Editing an antibody Fv against a DUF4440 domain-containing protein

The target is a DUF4440 domain-containing protein from Rhizobiaceae.

Target sequence: MAEDFWKFEQSLWVEGTPAYEKLLHPNCIMVFPAPAGIMGAEAVLNGIDGAPRWLSVKLDEQSSLEANGETVILAYRAEGRRQGSPAYWAFCSSTYVRHAGEWRIIQHQQTPIA

Starting Fv, numbered sequentially along each chain: VH: DVQLQESGPSLVKPSQTLSLTCSVTGDSSSSYLWSWIRKFPGNRLEYMGFVFRTGLSSYNPSLKSRISITRDTSKNQYYLDLNSVTTEDTATYYCANTRRDYWGQGTLVTVSA VL: DIVLTQSPATLSVTPGNSVSLSCRASQSVSIYLHWYQQKSHESPRLLIKYISELESGIPSRFSGSGSGTDFTLSINSVETEDFGMYFCQQDMGQFRTFGGGTKLEIK

All structures and binding outcomes here come from a model's predictions rather than from laboratory measurements.

1. Q: What do heavy-chain F52I/R99Y, in CDR-H2 and CDR-H3, do to the starting design? A: They are predicted to destabilize the complex severely, and are dropped. Heavy-chain Phe52 rests against the target's Leu24, Pro26 and Leu45, while heavy-chain Arg99 lies along target Asn46 and forms a salt bridge with Asp49. The edits remove an aromatic ring from a hydrophobic patch and a positive charge from beside an acid. The variant has no reliable modelled position on the target, and either edit could be responsible.

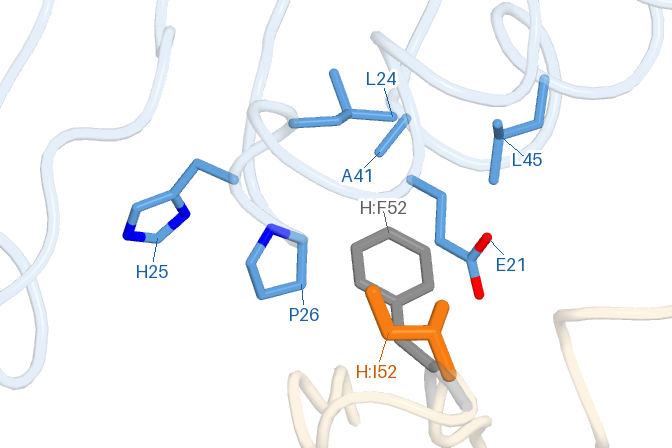
Heavy-chain F52I, overlaid on the starting pose near target Leu24, Pro26 and Leu45, with the old side chain gray, the new one orange and target residues blue. The close-ups each come from a single predicted structure, whose polar contacts are dashed; some don't hold up in repeat predictions, and the text doesn't count them.

2. Q: How does light-chain Y32F, in CDR-L1, fare? A: It is a far poorer predicted binder and is not kept. Light-chain Tyr32 sits against target Ala36 and Met39 and makes a hydrogen bond to the Ala36 backbone. Phenylalanine keeps the ring but lacks the hydroxyl, and the model can no longer dock the Fv with confidence. This suggests that the target loop needs a polar partner as well as a surface to lean on.

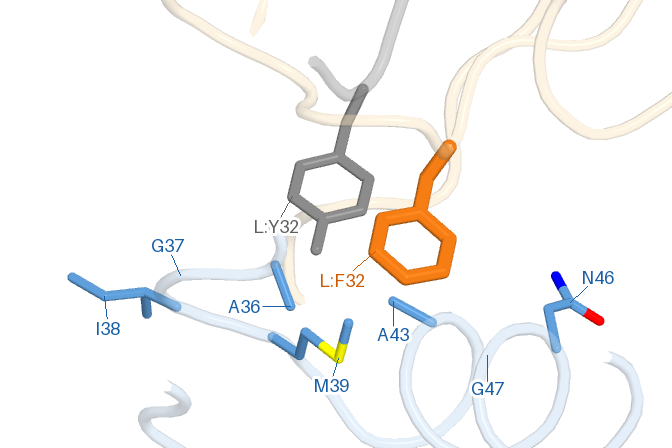
Light-chain Y32F beside target Ala36, Ile38 and Met39.

3. Q: What follows from heavy-chain Y32L/F52Y, in CDR-H1 and CDR-H2? A: The pair is predicted to diminish binding, so the starting design stays. Heavy-chain Tyr32 covers Thr17 and Glu21 on a target helix, and leucine offers them a smaller, wholly nonpolar surface. Tyrosine at heavy-chain 52 brings a hydroxyl to the hydrophobic patch around target Leu24 and Leu45. Both could be costly, but no trustworthy pose emerges and their effects cannot be separated.

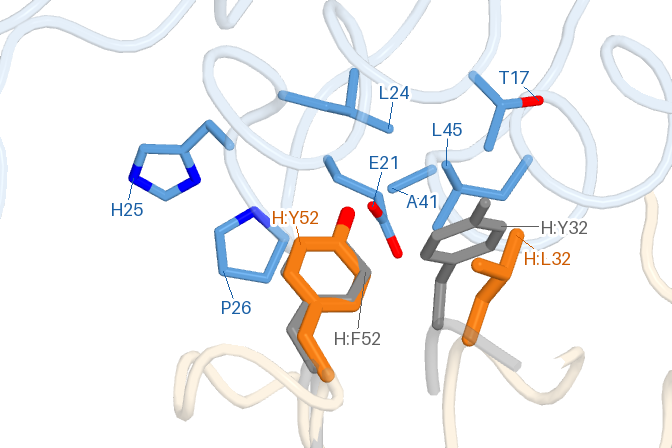
Heavy-chain Y32L/F52Y with target Thr17, Glu21, Leu24, Pro26 and Leu45.

4. Q: What is the effect of heavy-chain L33Y, in CDR-H1? A: Predicted binding is about the same, and leucine stays. Heavy-chain Leu33 touches target Glu42. Tyrosine keeps that contact, adds a hydrogen bond to Glu42 and reaches Leu45, while heavy-chain Phe50 also comes against Glu42. The extra contacts bring no clear gain, perhaps because this glutamate already has polar partners in heavy-chain Tyr47 and Thr98 and light-chain Arg96.

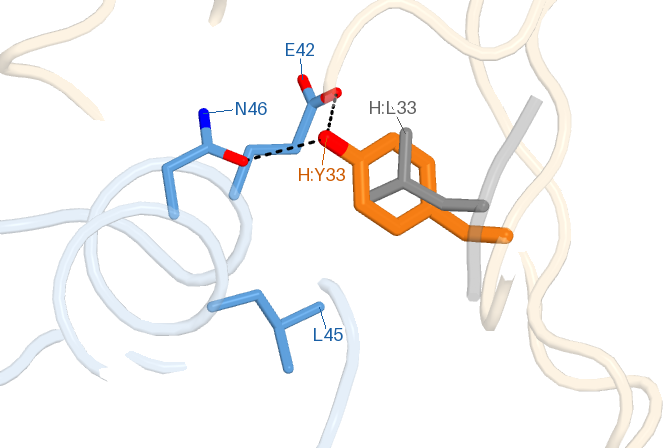
Heavy-chain L33Y next to target Glu42, Leu45 and Asn46.

5. Q: How does the complex respond to heavy-chain Y32G/L56F, in CDR-H1 and CDR-H2? A: Predicted binding falls sharply, and neither edit is kept. Glycine removes the side chain that lies over target Thr17 and Glu21. Heavy-chain Leu56 fits against target Pro26 and the strand residues His99 and Arg104, where a rigid phenyl ring may be too bulky. The variant's placement is uncertain, so either the lost surface or the added bulk might explain the result.

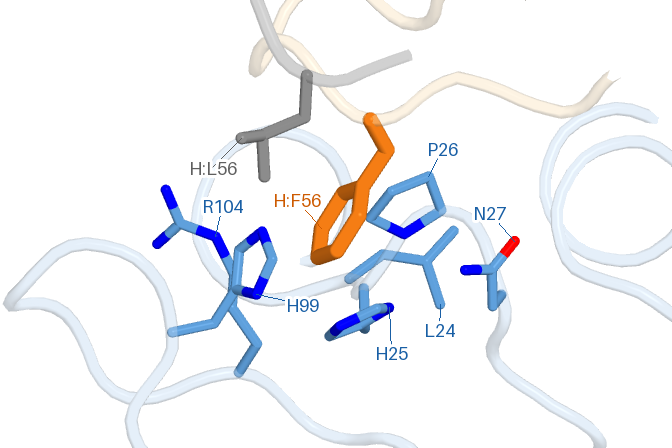
Heavy-chain L56F, overlaid on the starting pose near target Pro26, His99 and Arg104.

6. Q: What happens with heavy-chain L56K, in CDR-H2, together with light-chain Y32N, in CDR-L1? A: The result is a much poorer predicted binder, which is discarded. Lysine puts a positive charge where leucine meets target Arg104, inviting repulsion. Asparagine can donate a hydrogen bond, but it is short and has no ring to lay against target Ala36 and Met39. With no dependable pose and both edits present, these explanations remain possibilities.

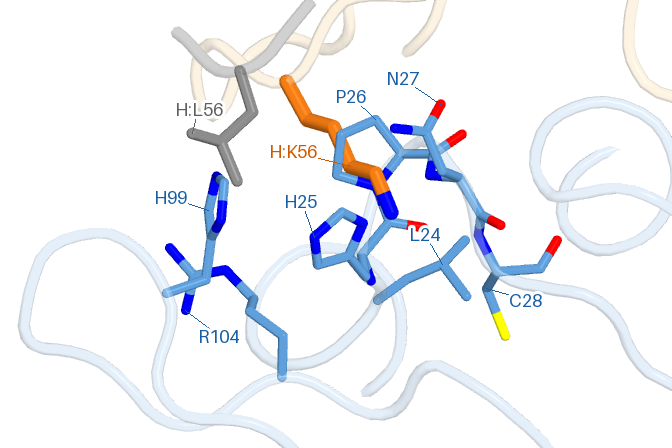
Heavy-chain L56K, overlaid on the starting pose beside target Pro26, Asn27, His99 and Arg104.

7. Q: Where do heavy-chain S35D/F52Y, in CDR-H1 and CDR-H2, lead? A: They are predicted to destabilize the complex strongly and are set aside. Heavy-chain Ser35 only grazes target Glu42, and aspartate would place a second negative charge next to that acid. Tyrosine at heavy-chain 52 again adds a polar group to a hydrophobic contact. The model finds no convincing pose. Both variants with Tyr52 do worse than the start, although neither tests it alone.

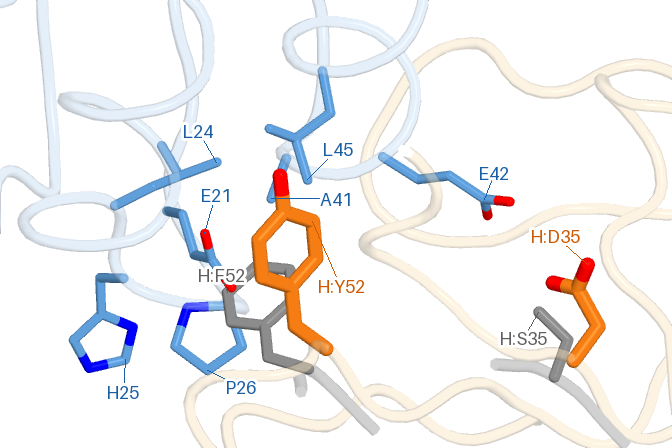
Heavy-chain S35D/F52Y, overlaid on the starting pose among target Leu24, Pro26, Glu42 and Leu45.

8. Q: What does heavy-chain F52V, in CDR-H2, do by itself? A: It is predicted to diminish binding greatly, so phenylalanine stays. The contacts with target Leu24, Pro26 and Leu45 give way to an uncertain pose. Valine is hydrophobic, so that property alone is evidently not enough. It is short and branches right beside the backbone, which may limit its reach or disturb the CDR loop. The isoleucine of trial 1 branches in the same way.

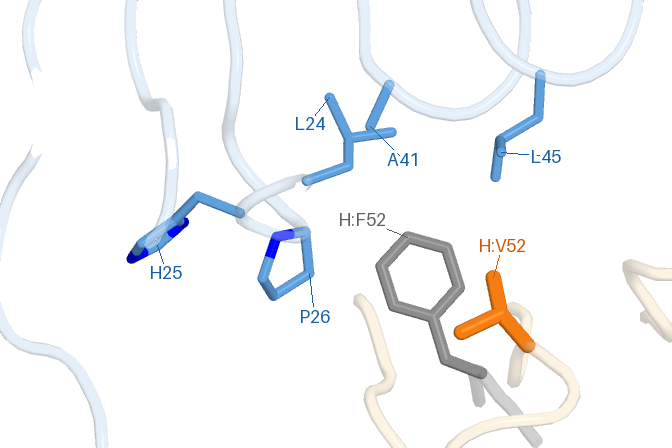
Heavy-chain F52V facing target Leu24, Pro26 and Leu45.

9. Q: How do heavy-chain R99I, in CDR-H3, and light-chain D91E, in CDR-L3, fare together? A: Predicted binding is essentially unchanged, and they are not carried forward. Isoleucine gives up the salt bridge to target Asp49, keeps contact with Asn46 and gains Leu45. Light-chain Asp91 only brushes target Ala43 and Asn46, whereas the longer glutamate settles against Ala43. Light-chain Arg96 also fits more closely against target Glu42. The Asp49 salt bridge thus seems dispensable here, possibly because the new packing offsets its loss.

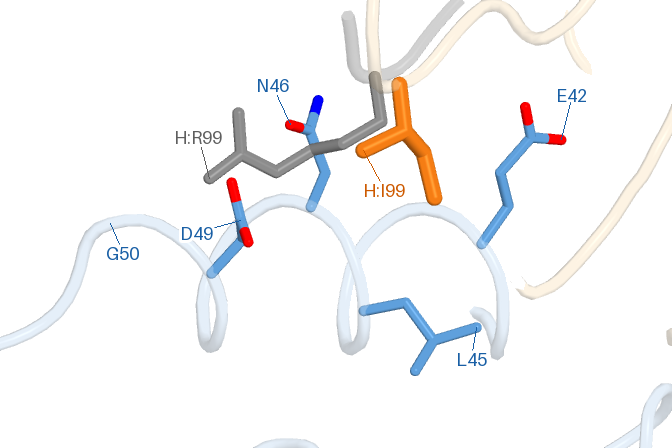
Heavy-chain R99I alongside target Leu45, Asn46 and Asp49.

10. Q: What comes of light-chain R96K, in CDR-L3? A: The predicted stability of the complex hardly changes, and arginine is retained. Light-chain Arg96 forms a salt bridge with target Glu42, and lysine forms it too. The position appears to accept either long, positively charged side chain, with no special need for arginine's flat guanidinium group.

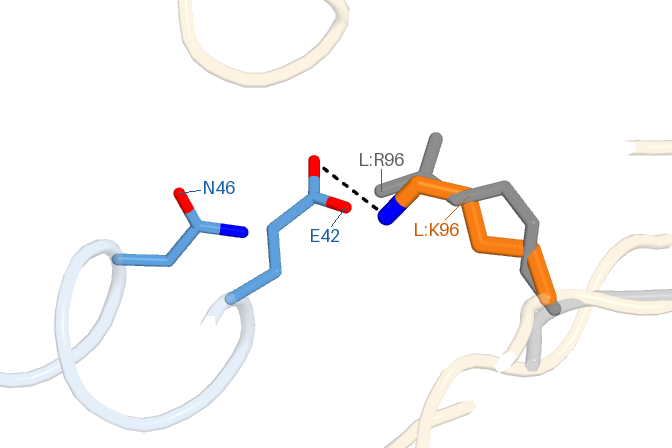
Light-chain R96K near target Glu42 and Asn46.

11. Q: What about light-chain Y32F/R96L, in CDR-L1 and CDR-L3? A: This is a far poorer predicted binder, and the starting design remains the best design so far. Phenylalanine cannot make the hydrogen bond to the target's Ala36 backbone, leucine cannot make the salt bridge to Glu42, and the variant is not placed reliably. Because Y32F alone causes a large drop, this trial cannot show what losing the charge at light-chain 96 costs.

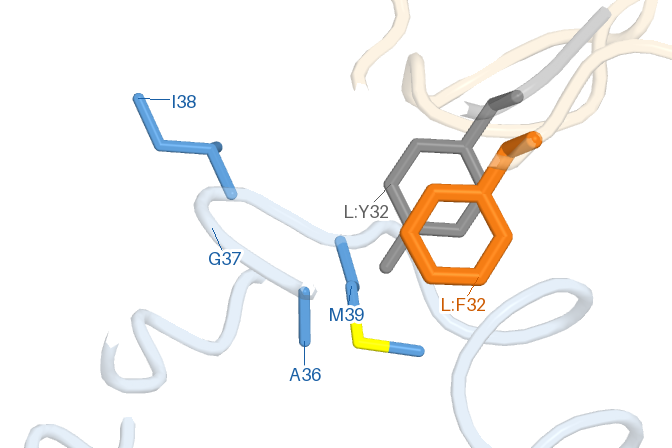
Light-chain Y32F against target Ala36, Gly37, Ile38 and Met39.

12. Q: How does light-chain Y32H, in CDR-L1, fare? A: It is predicted to boost binding and becomes the best design so far. Like tyrosine, histidine makes a hydrogen bond to the target's Ala36 backbone and lies against Ala36 and Met39. Neighbouring light-chain Ile31 now meets target Pro35, so the smaller ring may let the two loops fit more closely. Tyrosine and histidine both combine a ring with a hydrogen-bond donor, whereas phenylalanine and asparagine each offer only one of these features.

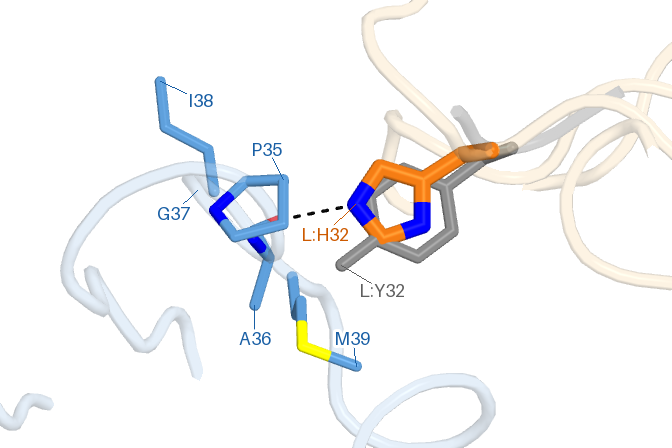
Light-chain Y32H with target Pro35, Ala36 and Met39.

13. Q: With light-chain His32 in place, what does light-chain D91P, in CDR-L3, do? A: It is about as good a predicted binder, and is not adopted. Proline, like aspartate, makes only glancing contact with target Ala43. Nearby, light-chain His32 gains a hydrogen bond to the target's Pro35 backbone but loses Met39. Light-chain Gly93 forms a backbone hydrogen bond with target Gly40, and light-chain Arg96 adds packing against Glu42. These shifts may roughly cancel, and the acid at light-chain 91 seems unnecessary.

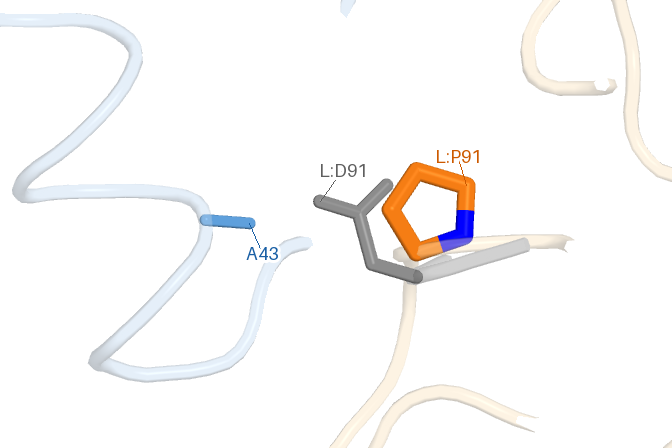
Light-chain D91P beside target Ala43.

14. Q: What follows from heavy-chain Y32D, in CDR-H1, with light-chain G93D, in CDR-L3? A: They are predicted to destabilize the complex markedly, and both are dropped. Heavy-chain Asp32 touches target Glu21 as tyrosine does, but brings like charges close together. Light-chain Gly93 skims target Gly40, while Asp93 finds no lasting contact. Heavy-chain Arg99 also loses target Asn46, and light-chain His32 no longer packs against Ala36. Repulsion from Glu21 is a plausible cause, though replacing the flexible glycine could also contribute.

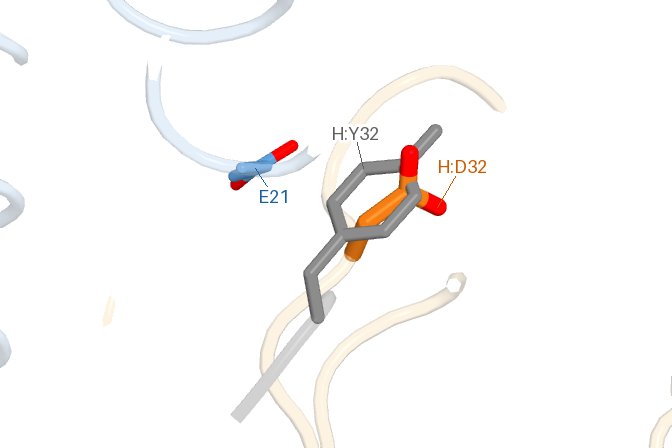
Heavy-chain Y32D next to target Glu21.

15. Q: How do heavy-chain F52L/R53K, both in CDR-H2, affect the complex? A: They are predicted to stabilize it, and join light-chain His32 in the best design so far. Before the edits, heavy-chain Phe52 spans target Leu24, His25, Pro26 and Leu45; leucine keeps only Pro26. Heavy-chain Arg53, which pairs with target Glu21 in the starting design, has no consistent partner in the His32 design. Lysine lies against Glu21 and restores the salt bridge. Heavy-chain Tyr32 gains a hydrogen bond to target Asn46 and heavy-chain Thr54 reaches Arg104, while heavy-chain Arg99 loses Asn46. Leucine, which branches farther out than valine or isoleucine, may let the loop settle differently, but neither edit can be credited alone.

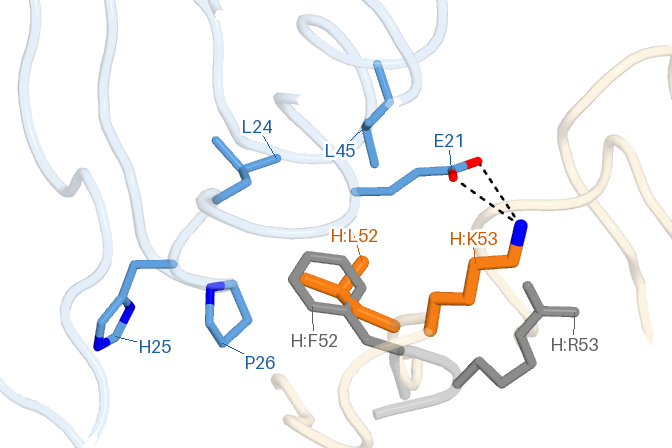
Heavy-chain F52L/R53K with target Glu21, Leu24, His25, Pro26 and Leu45.

16. Q: What is the effect of light-chain Q94A, in CDR-L3? A: It is predicted to diminish binding, so glutamine stays. In the best design so far, light-chain Gln94 makes a hydrogen bond to the backbone of target Pro26. Alanine has neither the reach nor the amide for this and keeps no regular contact with the target. Losing that bond probably accounts for the decline.

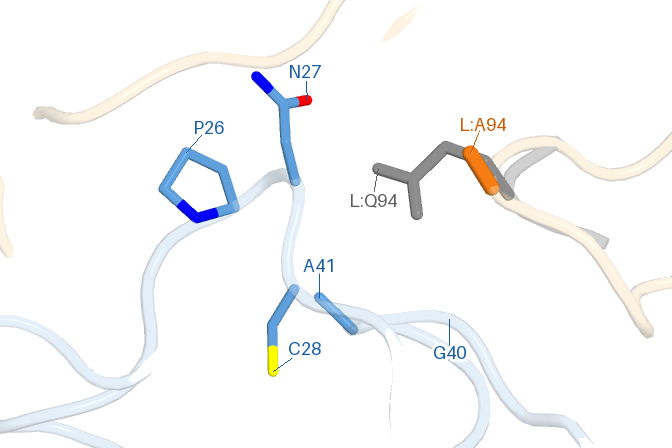
Light-chain Q94A near target Pro26, Asn27 and Cys28.

The best design overall comes from trial 15 and carries heavy-chain F52L/R53K and light-chain Y32H. It is a far better predicted binder than the start, with a confidently modelled interface.

Final sequence: VH: DVQLQESGPSLVKPSQTLSLTCSVTGDSSSSYLWSWIRKFPGNRLEYMGFVLKTGLSSYNPSLKSRISITRDTSKNQYYLDLNSVTTEDTATYYCANTRRDYWGQGTLVTVSA VL: DIVLTQSPATLSVTPGNSVSLSCRASQSVSIHLHWYQQKSHESPRLLIKYISELESGIPSRFSGSGSGTDFTLSINSVETEDFGMYFCQQDMGQFRTFGGGTKLEIK

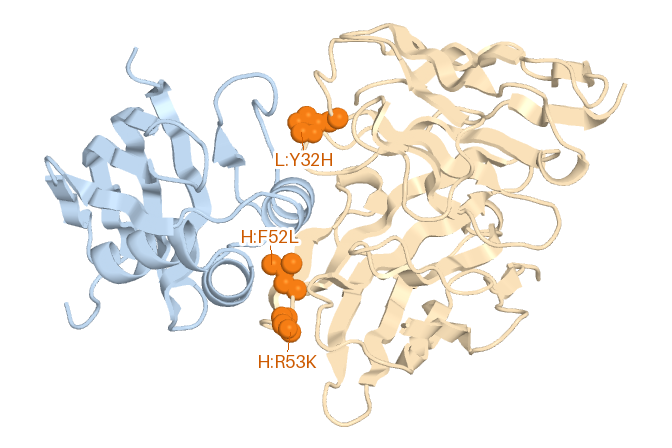
The whole final complex, with the target pale blue, the binder pale orange and the side chains that differ from the start as orange spheres.

What does this target want from a binder? At its Pro35 to Met39 loop, the predictions favor a ring that can donate a hydrogen bond from light-chain 32, with histidine ahead of tyrosine. Around target Pro26, they favor hydrophobic side chains at heavy-chain 50, 52 and 56, plus light-chain Gln94 to bond with the backbone. At heavy-chain 52, phenylalanine serves, and leucine paired with Lys53 does better.

The target's acids take positive or polar partners in the models. Glu21 meets heavy-chain Lys53 and Tyr32, and Glu42 meets heavy-chain Tyr47 and Thr98 along with arginine or lysine at light-chain 96. Heavy-chain Arg99 pairs with Asp49, though that bridge appears replaceable.

The predictions argue most directly against phenylalanine at light-chain 32, valine at heavy-chain 52 and alanine at light-chain 94. On the weaker evidence of combined edits, they also disfavor acids facing target Glu21 or Glu42, removing the ring of heavy-chain Tyr32, isoleucine or tyrosine at heavy-chain 52, and a bulky or positive side chain at heavy-chain 56.